Designing an antibody Fv against ribosomal RNA large subunit methyltransferase I

This site posed a problem of mixed chemistry: acidic side chains, an arginine, a run of histidines and exposed hydrophobic groups lay close together, largely on loops. A binder had to cover that surface without stranding charges. The target was ribosomal RNA large subunit methyltransferase I from Bacteroidota, possibly a single domain of it.

Target sequence: MAYSSIILKKGKQEPLLRKHPWIFSGAIHHHEGEVNVGDIVAVYSFDRQLMGYGLFEEGSLAVKMISFETSPDEEDF

Starting Fv: VH: QVQLQESGPGLVAPSQSLSITCTVSGFPLTKYEVNWVRQPPGKGLEWLGMILTERNINYNSALKSRLSISKDNSKSQVFLKMNSLHTDDTARYYCARMFSDGLLYWGQGTTVTVSS VL: DIVLTQSPASLSASVGETVTITCRASGNIKKFLAWYQQKQGKSPQLLVYYADELADGVPSRFSGSGSGTQYSLKINSLQPDDFGSYYCQHSRNPPRTFGGGTKLEIK

Predicted complex (target, then binder):
Amino acid sequence: MAYSSIILKKGKQEPLLRKHPWIFSGAIHHHEGEVNVGDIVAVYSFDRQLMGYGLFEEGSLAVKMISFETSPDEEDF
Amino acid sequence: QVQLQESGPGLVAPSQSLSITCTVSGFPLTKYEVNWVRQPPGKGLEWLGMILTERNINYNSALKSRLSISKDNSKSQVFLKMNSLHTDDTARYYCARMFSDGLLYWGQGTTVTVSS
Amino acid sequence: DIVLTQSPASLSASVGETVTITCRASGNIKKFLAWYQQKQGKSPQLLVYYADELADGVPSRFSGSGSGTQYSLKINSLQPDDFGSYYCQHSRNPPRTFGGGTKLEIK
Repeated sequence: MAYSSIILKKGKQEPLLRKHPWIFSGAIHHHEGEVNVGDIVAVYSFDRQLMGYGLFEEGSLAVKMISFETSPDEEDF
Repeated sequence: QVQLQESGPGLVAPSQSLSITCTVSGFPLTKYEVNWVRQPPGKGLEWLGMILTERNINYNSALKSRLSISKDNSKSQVFLKMNSLHTDDTARYYCARMFSDGLLYWGQGTTVTVSS
Repeated sequence: DIVLTQSPASLSASVGETVTITCRASGNIKKFLAWYQQKQGKSPQLLVYYADELADGVPSRFSGSGSGTQYSLKINSLQPDDFGSYYCQHSRNPPRTFGGGTKLEIK
């Protein structure tokens, strides 16, 4: 099952490297696929490094990370 | 330094299967998707598919019944298999890696000829 | 699947001219469009991503533009090294289809 993707602005992956769980809407460059509130999304750095997966929310706290694993089992969600 | 290199069989008979290996270096295969693209002689580019994880694989809609993409993260290798070959499958086959929403890093490609 | 229609299929122009290549999508691709240059016998090279952002090392005489279903690649002050084939590709969602290509001949 493929997830829609969020691509971050250059450098905005740094908090995620430290496992900080929040992505502000201002850190997002663009998204691939349709993204709706409550969707699980794959989160990528600008260089397309997979940072993990999160729940998409509207507002200033746009994504809450739920996994920093690169190959999560869907059962874990 | 990001590098990708394709290795394939060269010549394959019609109705047989094609297997191509993409060997990558300079990035972890666990965190980056790899795309496959082919180009028949004198023709344009055709996207074949991509793999991010073994549960996140997408294929060209017209070819999906004949395609299989897999990988071995520990060997830094991505595999493309195509069944039921026809002479129209003669092409240069590339693997490539994304940057933002474009394919920035490409291998040199490997030519596969399907002929009796 | 989203189909990309490139035009023209081939184009001849003189050094120093400005040329424009277009790419029309069958559905809204929201600027998820890339442009590639391919010289004879070589792998494609990324020129533009996200419709209008230049890849590193690409000369500023190249520029991309567009939104929705209509996109363009413009080459100002054409140089001899600019001949070759040009392709657009979308990444709105898989499949990431390519346009049919444009062959640019300098003369």

All structures and outcomes here were computed, with each substitution's effect inferred from a predicted complex rather than measured. H: and L: mark the binder's heavy and light chains, each numbered sequentially, and unprefixed residues belong to the target. Each candidate was built on and compared with the current lead, initially the starting Fv.

Candidate 1. H:R97D and H:Y105P changed CDR-H3, where H:Arg97 had formed a salt bridge with Asp47 and hydrogen-bonded to its backbone, and H:Tyr105 had grazed the same residue. Predicted affinity showed a large loss, and no reliable pose emerged. Placing an acid opposite Asp47 probably turned attraction into repulsion, although proline may also have distorted the loop.

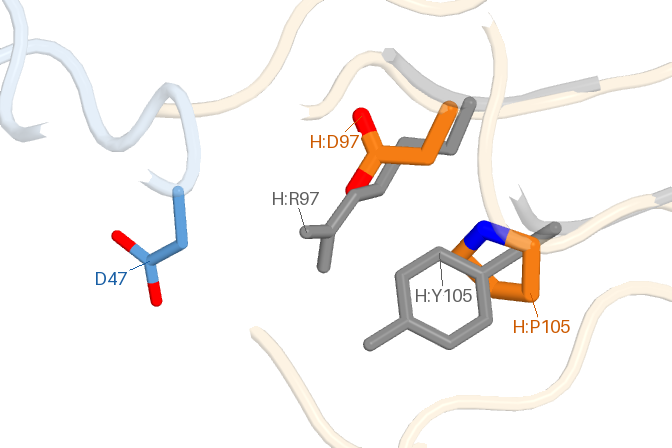
H:R97D and H:Y105P beside Asp47, with old side chains gray, new ones orange and target residues blue. Each close-up shows one of several predicted models, with close polar atoms joined by dashes; the text goes by what most predictions agree on, which may be fewer bonds.

Candidate 2. H:F99Q and H:S100V also altered CDR-H3. H:Phe99 had rested against Phe46 and Asp47, while H:Ser100 had packed and paired backbones with Phe46 and made a backbone hydrogen bond to Arg48. The modelled outcome for target engagement was a severe loss. The complex could not be placed confidently; losing the aromatic ring or crowding the backbone pairing with a branched valine could each have been responsible.

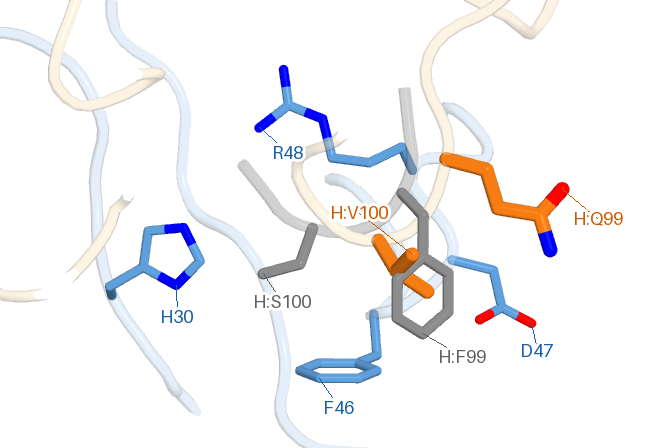
H:F99Q and H:S100V with Phe46, Asp47 and Arg48.

Candidate 3. L:P94Y replaced a CDR-L3 proline that only brushed Glu32. When it was introduced into the current lead, predicted binding held about steady, and the substitution was not kept. Tyrosine touched Glu32 just as lightly, so the larger ring apparently found nothing useful to do.

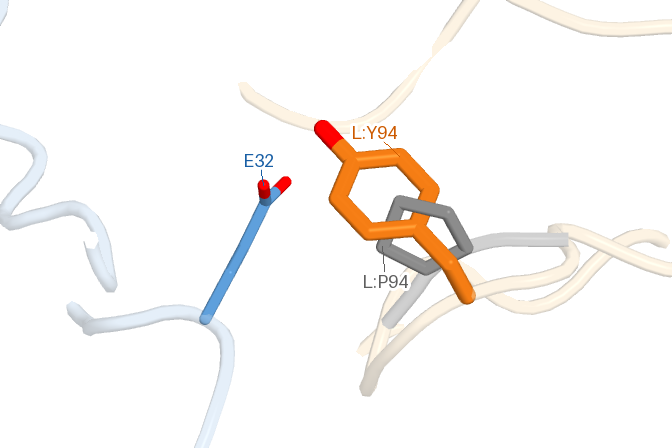
L:P94Y near Glu32.

Candidate 4. H:R97L removed the arginine paired with Asp47, and L:S91E replaced a CDR-L3 serine at the fringe of Glu32. This sequence was predicted to bind far more loosely and had no dependable pose. Leucine could not supply a salt bridge, and the added glutamate may have repelled Glu32.

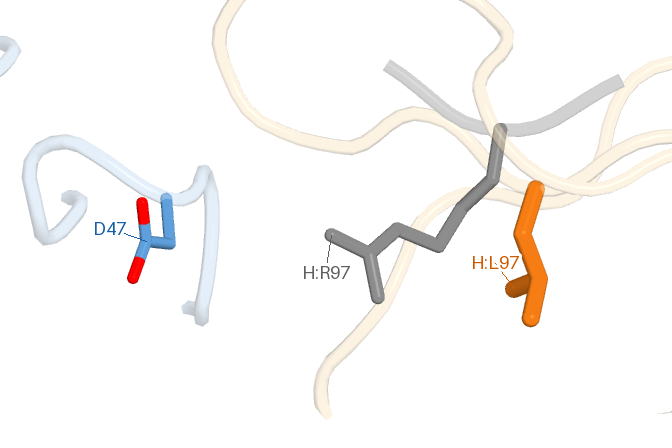
H:R97L beside Asp47.

Candidate 5. H:L52I changed a CDR-H2 leucine lying against Tyr44 and Leu50, and L:Y50A trimmed a CDR-L2 tyrosine lying against His29 and His30. Engineered into the current lead, the pair tightened predicted binding, and both were carried forward. Isoleucine kept the same hydrophobic partners, while alanine barely reached His29. A better fit on Leu50 or less crowding at the histidines was plausible, but the effects were not separated.

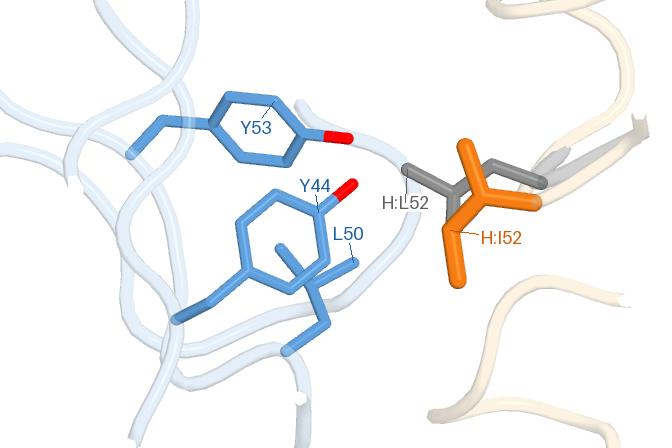
H:L52I with Tyr44, Leu50 and Tyr53.

Candidate 6. H:S100I enlarged the serine bonded to Phe46 and Arg48. L:R92K replaced a CDR-L3 arginine that had hydrogen-bonded to the Gly33 backbone and formed a salt bridge with Glu34. Predicted affinity fell sharply, leaving the pose uncertain. Like valine earlier, isoleucine may have been too bulky for the close backbone approach, though lysine could have added to the loss.

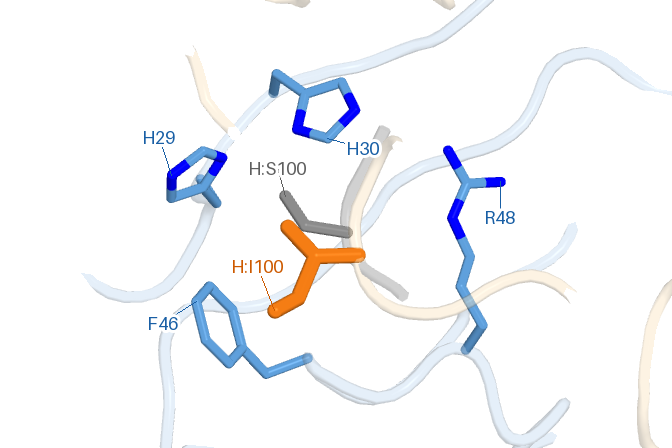
H:S100I with His29, His30, Phe46 and Arg48.

Candidate 7. L:P94N and L:R96H changed CDR-L3. In the current lead, L:Pro94 packed against Glu32, and L:Arg96 formed a salt bridge with it despite lying near the like-charged Arg48. The computed result for engagement was a large loss, without a trustworthy pose. A shorter, mostly neutral histidine probably could not maintain the bridge, and removing proline may have loosened the loop.

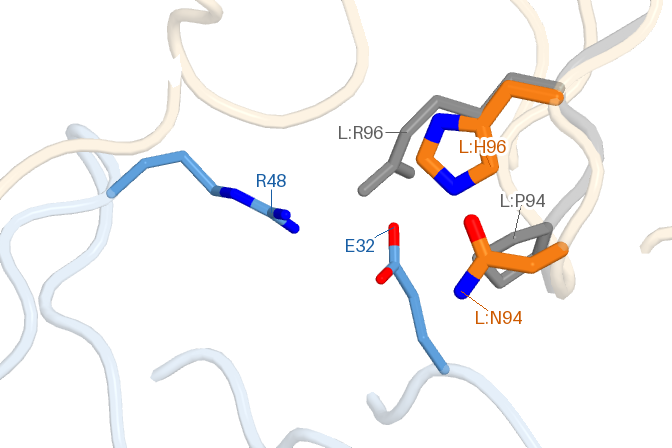
L:P94N and L:R96H with Glu32 and Arg48.

Candidate 8. H:Y32F removed the hydroxyl from a CDR-H1 tyrosine that had hydrogen-bonded to Asp47 and lain along Asp47, Arg48 and Gln49. L:S91G removed the side chain skimming Glu32. With these in the current lead, predicted binding declined steeply and the docking became uncertain. The lost hydrogen bond was a likely cause, but glycine's flexibility could not be excluded.

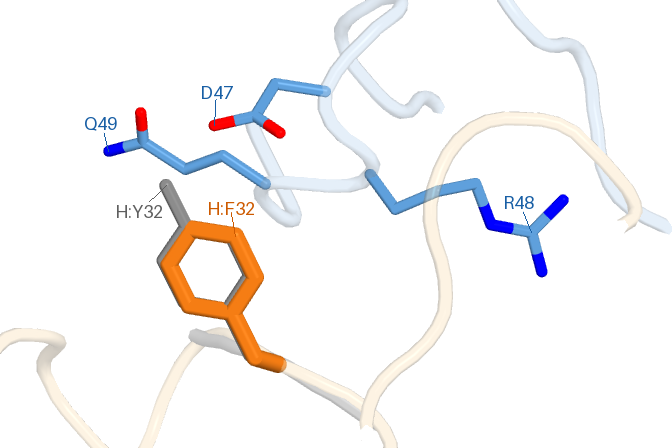
H:Y32F with Asp47, Arg48 and Gln49.

Candidate 9. H:E33D shortened a CDR-H1 glutamate that formed a salt bridge with Arg48 while sitting near the like-charged Glu32. L:S91L enlarged the serine at the edge of Glu32. The sequence was expected to bind much more weakly, and no convincing pose was found. Aspartate may have fallen short of Arg48, or leucine may have crowded a polar region.

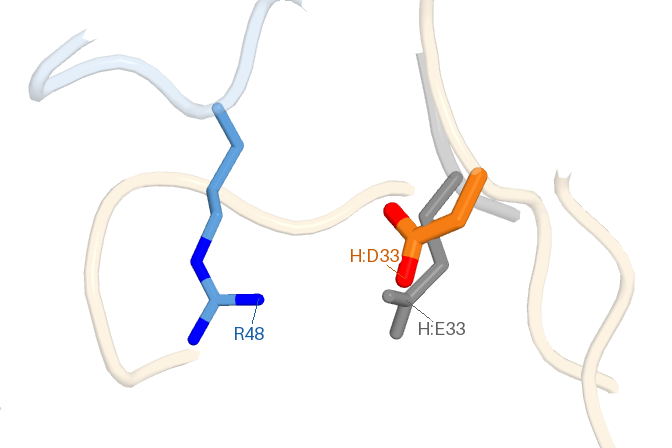
H:E33D beside Arg48.

Candidate 10. L:E53F replaced a CDR-L2 glutamate that had hydrogen-bonded to His29 at the start but only grazed it in the current lead. The substitution loosened predicted binding. Phenylalanine made no lasting target contact, and the salt bridge between L:Arg92 and Glu34 disappeared. This suggested that a polar residue suited this edge and that the change had shifted the wider interface.

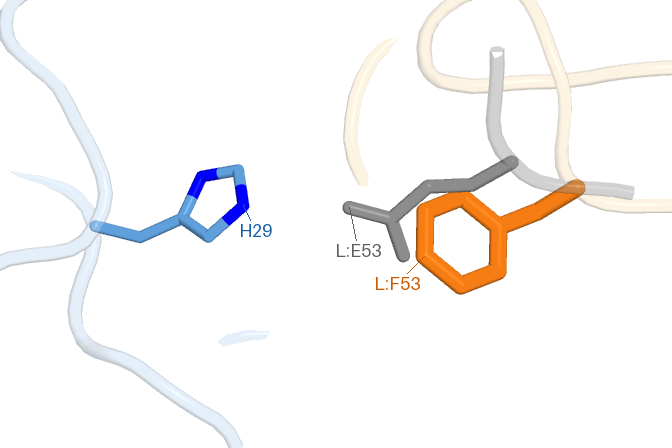
L:E53F near His29.

Candidate 11. H:F99Y added a hydroxyl to the ring resting on Phe46 and Asp47. Predicted affinity showed a gain, and the tyrosine was carried forward. It packed against the same residues with no new hydrogen bond evident. The hydroxyl may have suited the polar surroundings, but the contacts did not explain the gain.

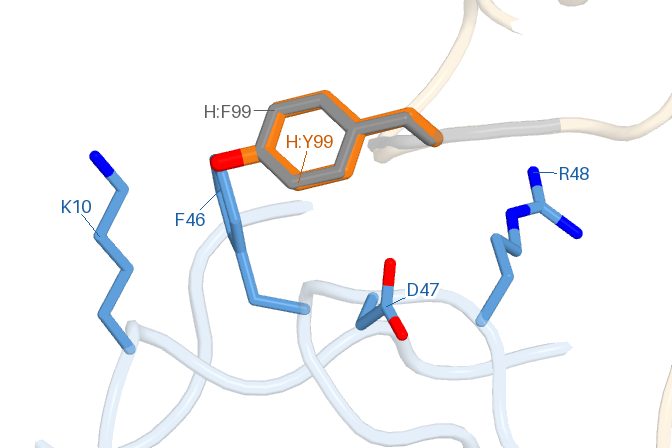
H:F99Y with Lys10, Phe46, Asp47 and Arg48.

Candidate 12. H:T30I and H:E33L made CDR-H1 more hydrophobic, replacing a threonine that brushed Thr70 and the glutamate paired with Arg48. The predicted effect on engagement was a heavy loss, with no reliable pose. Leucine probably left Arg48 without a counter-charge, although the isoleucine's share was unknown.

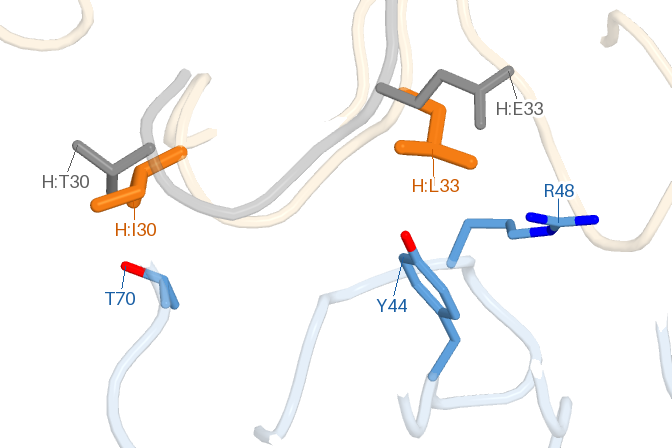
H:T30I and H:E33L laid onto the earlier design's pose, with Tyr44, Arg48 and Thr70.

Candidate 13. H:D101S replaced a CDR-H3 aspartate that skimmed His30, and L:R92K again replaced the arginine holding Gly33 and Glu34. When they entered the current lead, modelled binding declined. Serine still skimmed His30. Lysine kept the backbone pairing with Gly33 but lost the additional hydrogen bond and the Glu34 salt bridge, suggesting that positive charge alone could not replace arginine's reach and branched tip.

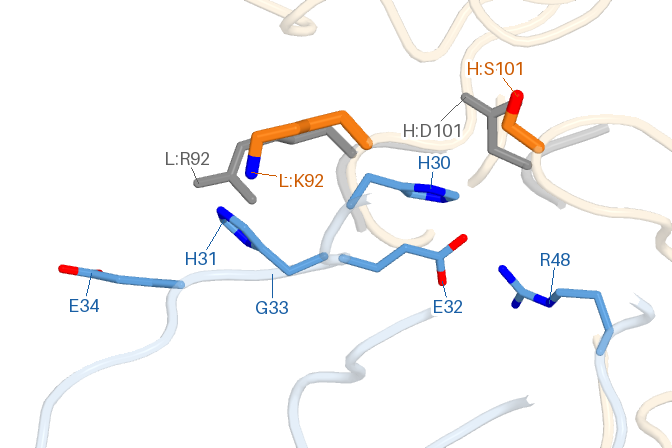
H:D101S and L:R92K with His30, Gly33 and Glu34.

Candidate 14. H:R55I replaced a CDR-H2 arginine then lightly touching Met1, Ala2 and Pro72, and H:Y99W enlarged the ring on Phe46 and Asp47. This sequence was predicted to bind more loosely. Isoleucine only brushed Met1, while tryptophan kept the ring's contacts and reached Lys10. However, H:Glu33 lost its bridge to Arg48 and H:Asn56 left Ala2, so either substitution may have displaced the binder.

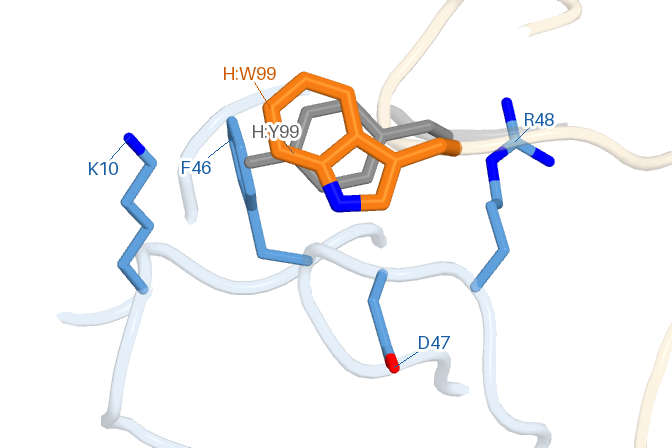
H:Y99W with Lys10, Phe46, Asp47 and Arg48.

Candidate 15. H:I57K changed a CDR-H2 residue with no persistent target contact, and L:F32A trimmed a CDR-L1 ring resting on His30. Built into the current lead, they tightened predicted binding and were both kept. Neither new residue steadily touched the target, and H:Asn56 lost its contact with Ala2. The contacts did not account for the improvement, though relief of crowding near His30 was possible.

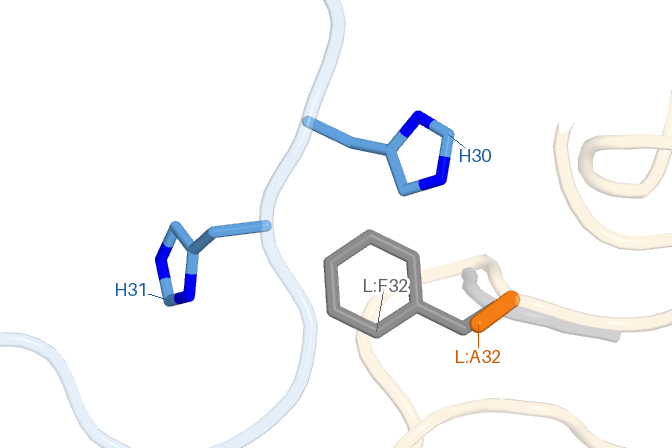
L:F32A near His30 and His31.

Candidate 15 was the best design overall, carrying H:L52I, H:I57K, H:F99Y, L:F32A and L:Y50A. Its modelled interface was confident, and its predicted binding was far better than the starting Fv's.

Final Fv: VH: QVQLQESGPGLVAPSQSLSITCTVSGFPLTKYEVNWVRQPPGKGLEWLGMIITERNKNYNSALKSRLSISKDNSKSQVFLKMNSLHTDDTARYYCARMYSDGLLYWGQGTTVTVSS VL: DIVLTQSPASLSASVGETVTITCRASGNIKKALAWYQQKQGKSPQLLVYAADELADGVPSRFSGSGSGTQYSLKINSLQPDDFGSYYCQHSRNPPRTFGGGTKLEIK

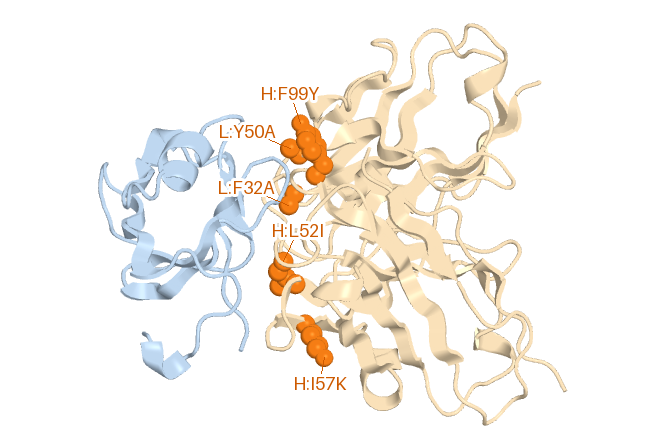
The final complex, with the target pale blue, the binder pale orange and side chains differing from the start as orange spheres.

The predictions favored a binder centered on the target's Phe46 to Leu50 stretch. Asp47 was best served by the positive charge of H:Arg97 and the hydroxyl of H:Tyr32. Phe46 suited an aromatic at H:99, preferably tyrosine, and a small H:Ser100 that allowed backbone pairing. Leu50 took a backbone hydrogen bond from H:Lys31 and hydrophobic packing from H:Ile52. Alongside, arginines at L:92 and L:96 met Glu34 and Glu32, and H:Arg55 reached Glu74 in the final model. Glutamate remained the preferred residue at L:53, facing His29, and at H:33, although its Arg48 bridge was absent from the final model.

The predictions also favored designs with alanine in place of the light-chain rings facing His29 and His30. They disfavored candidates that removed or shortened charged partners, put branched bulk at H:100 or replaced L:Ser91. Most of these preferences came from paired substitutions, so they remained inferences about individual positions.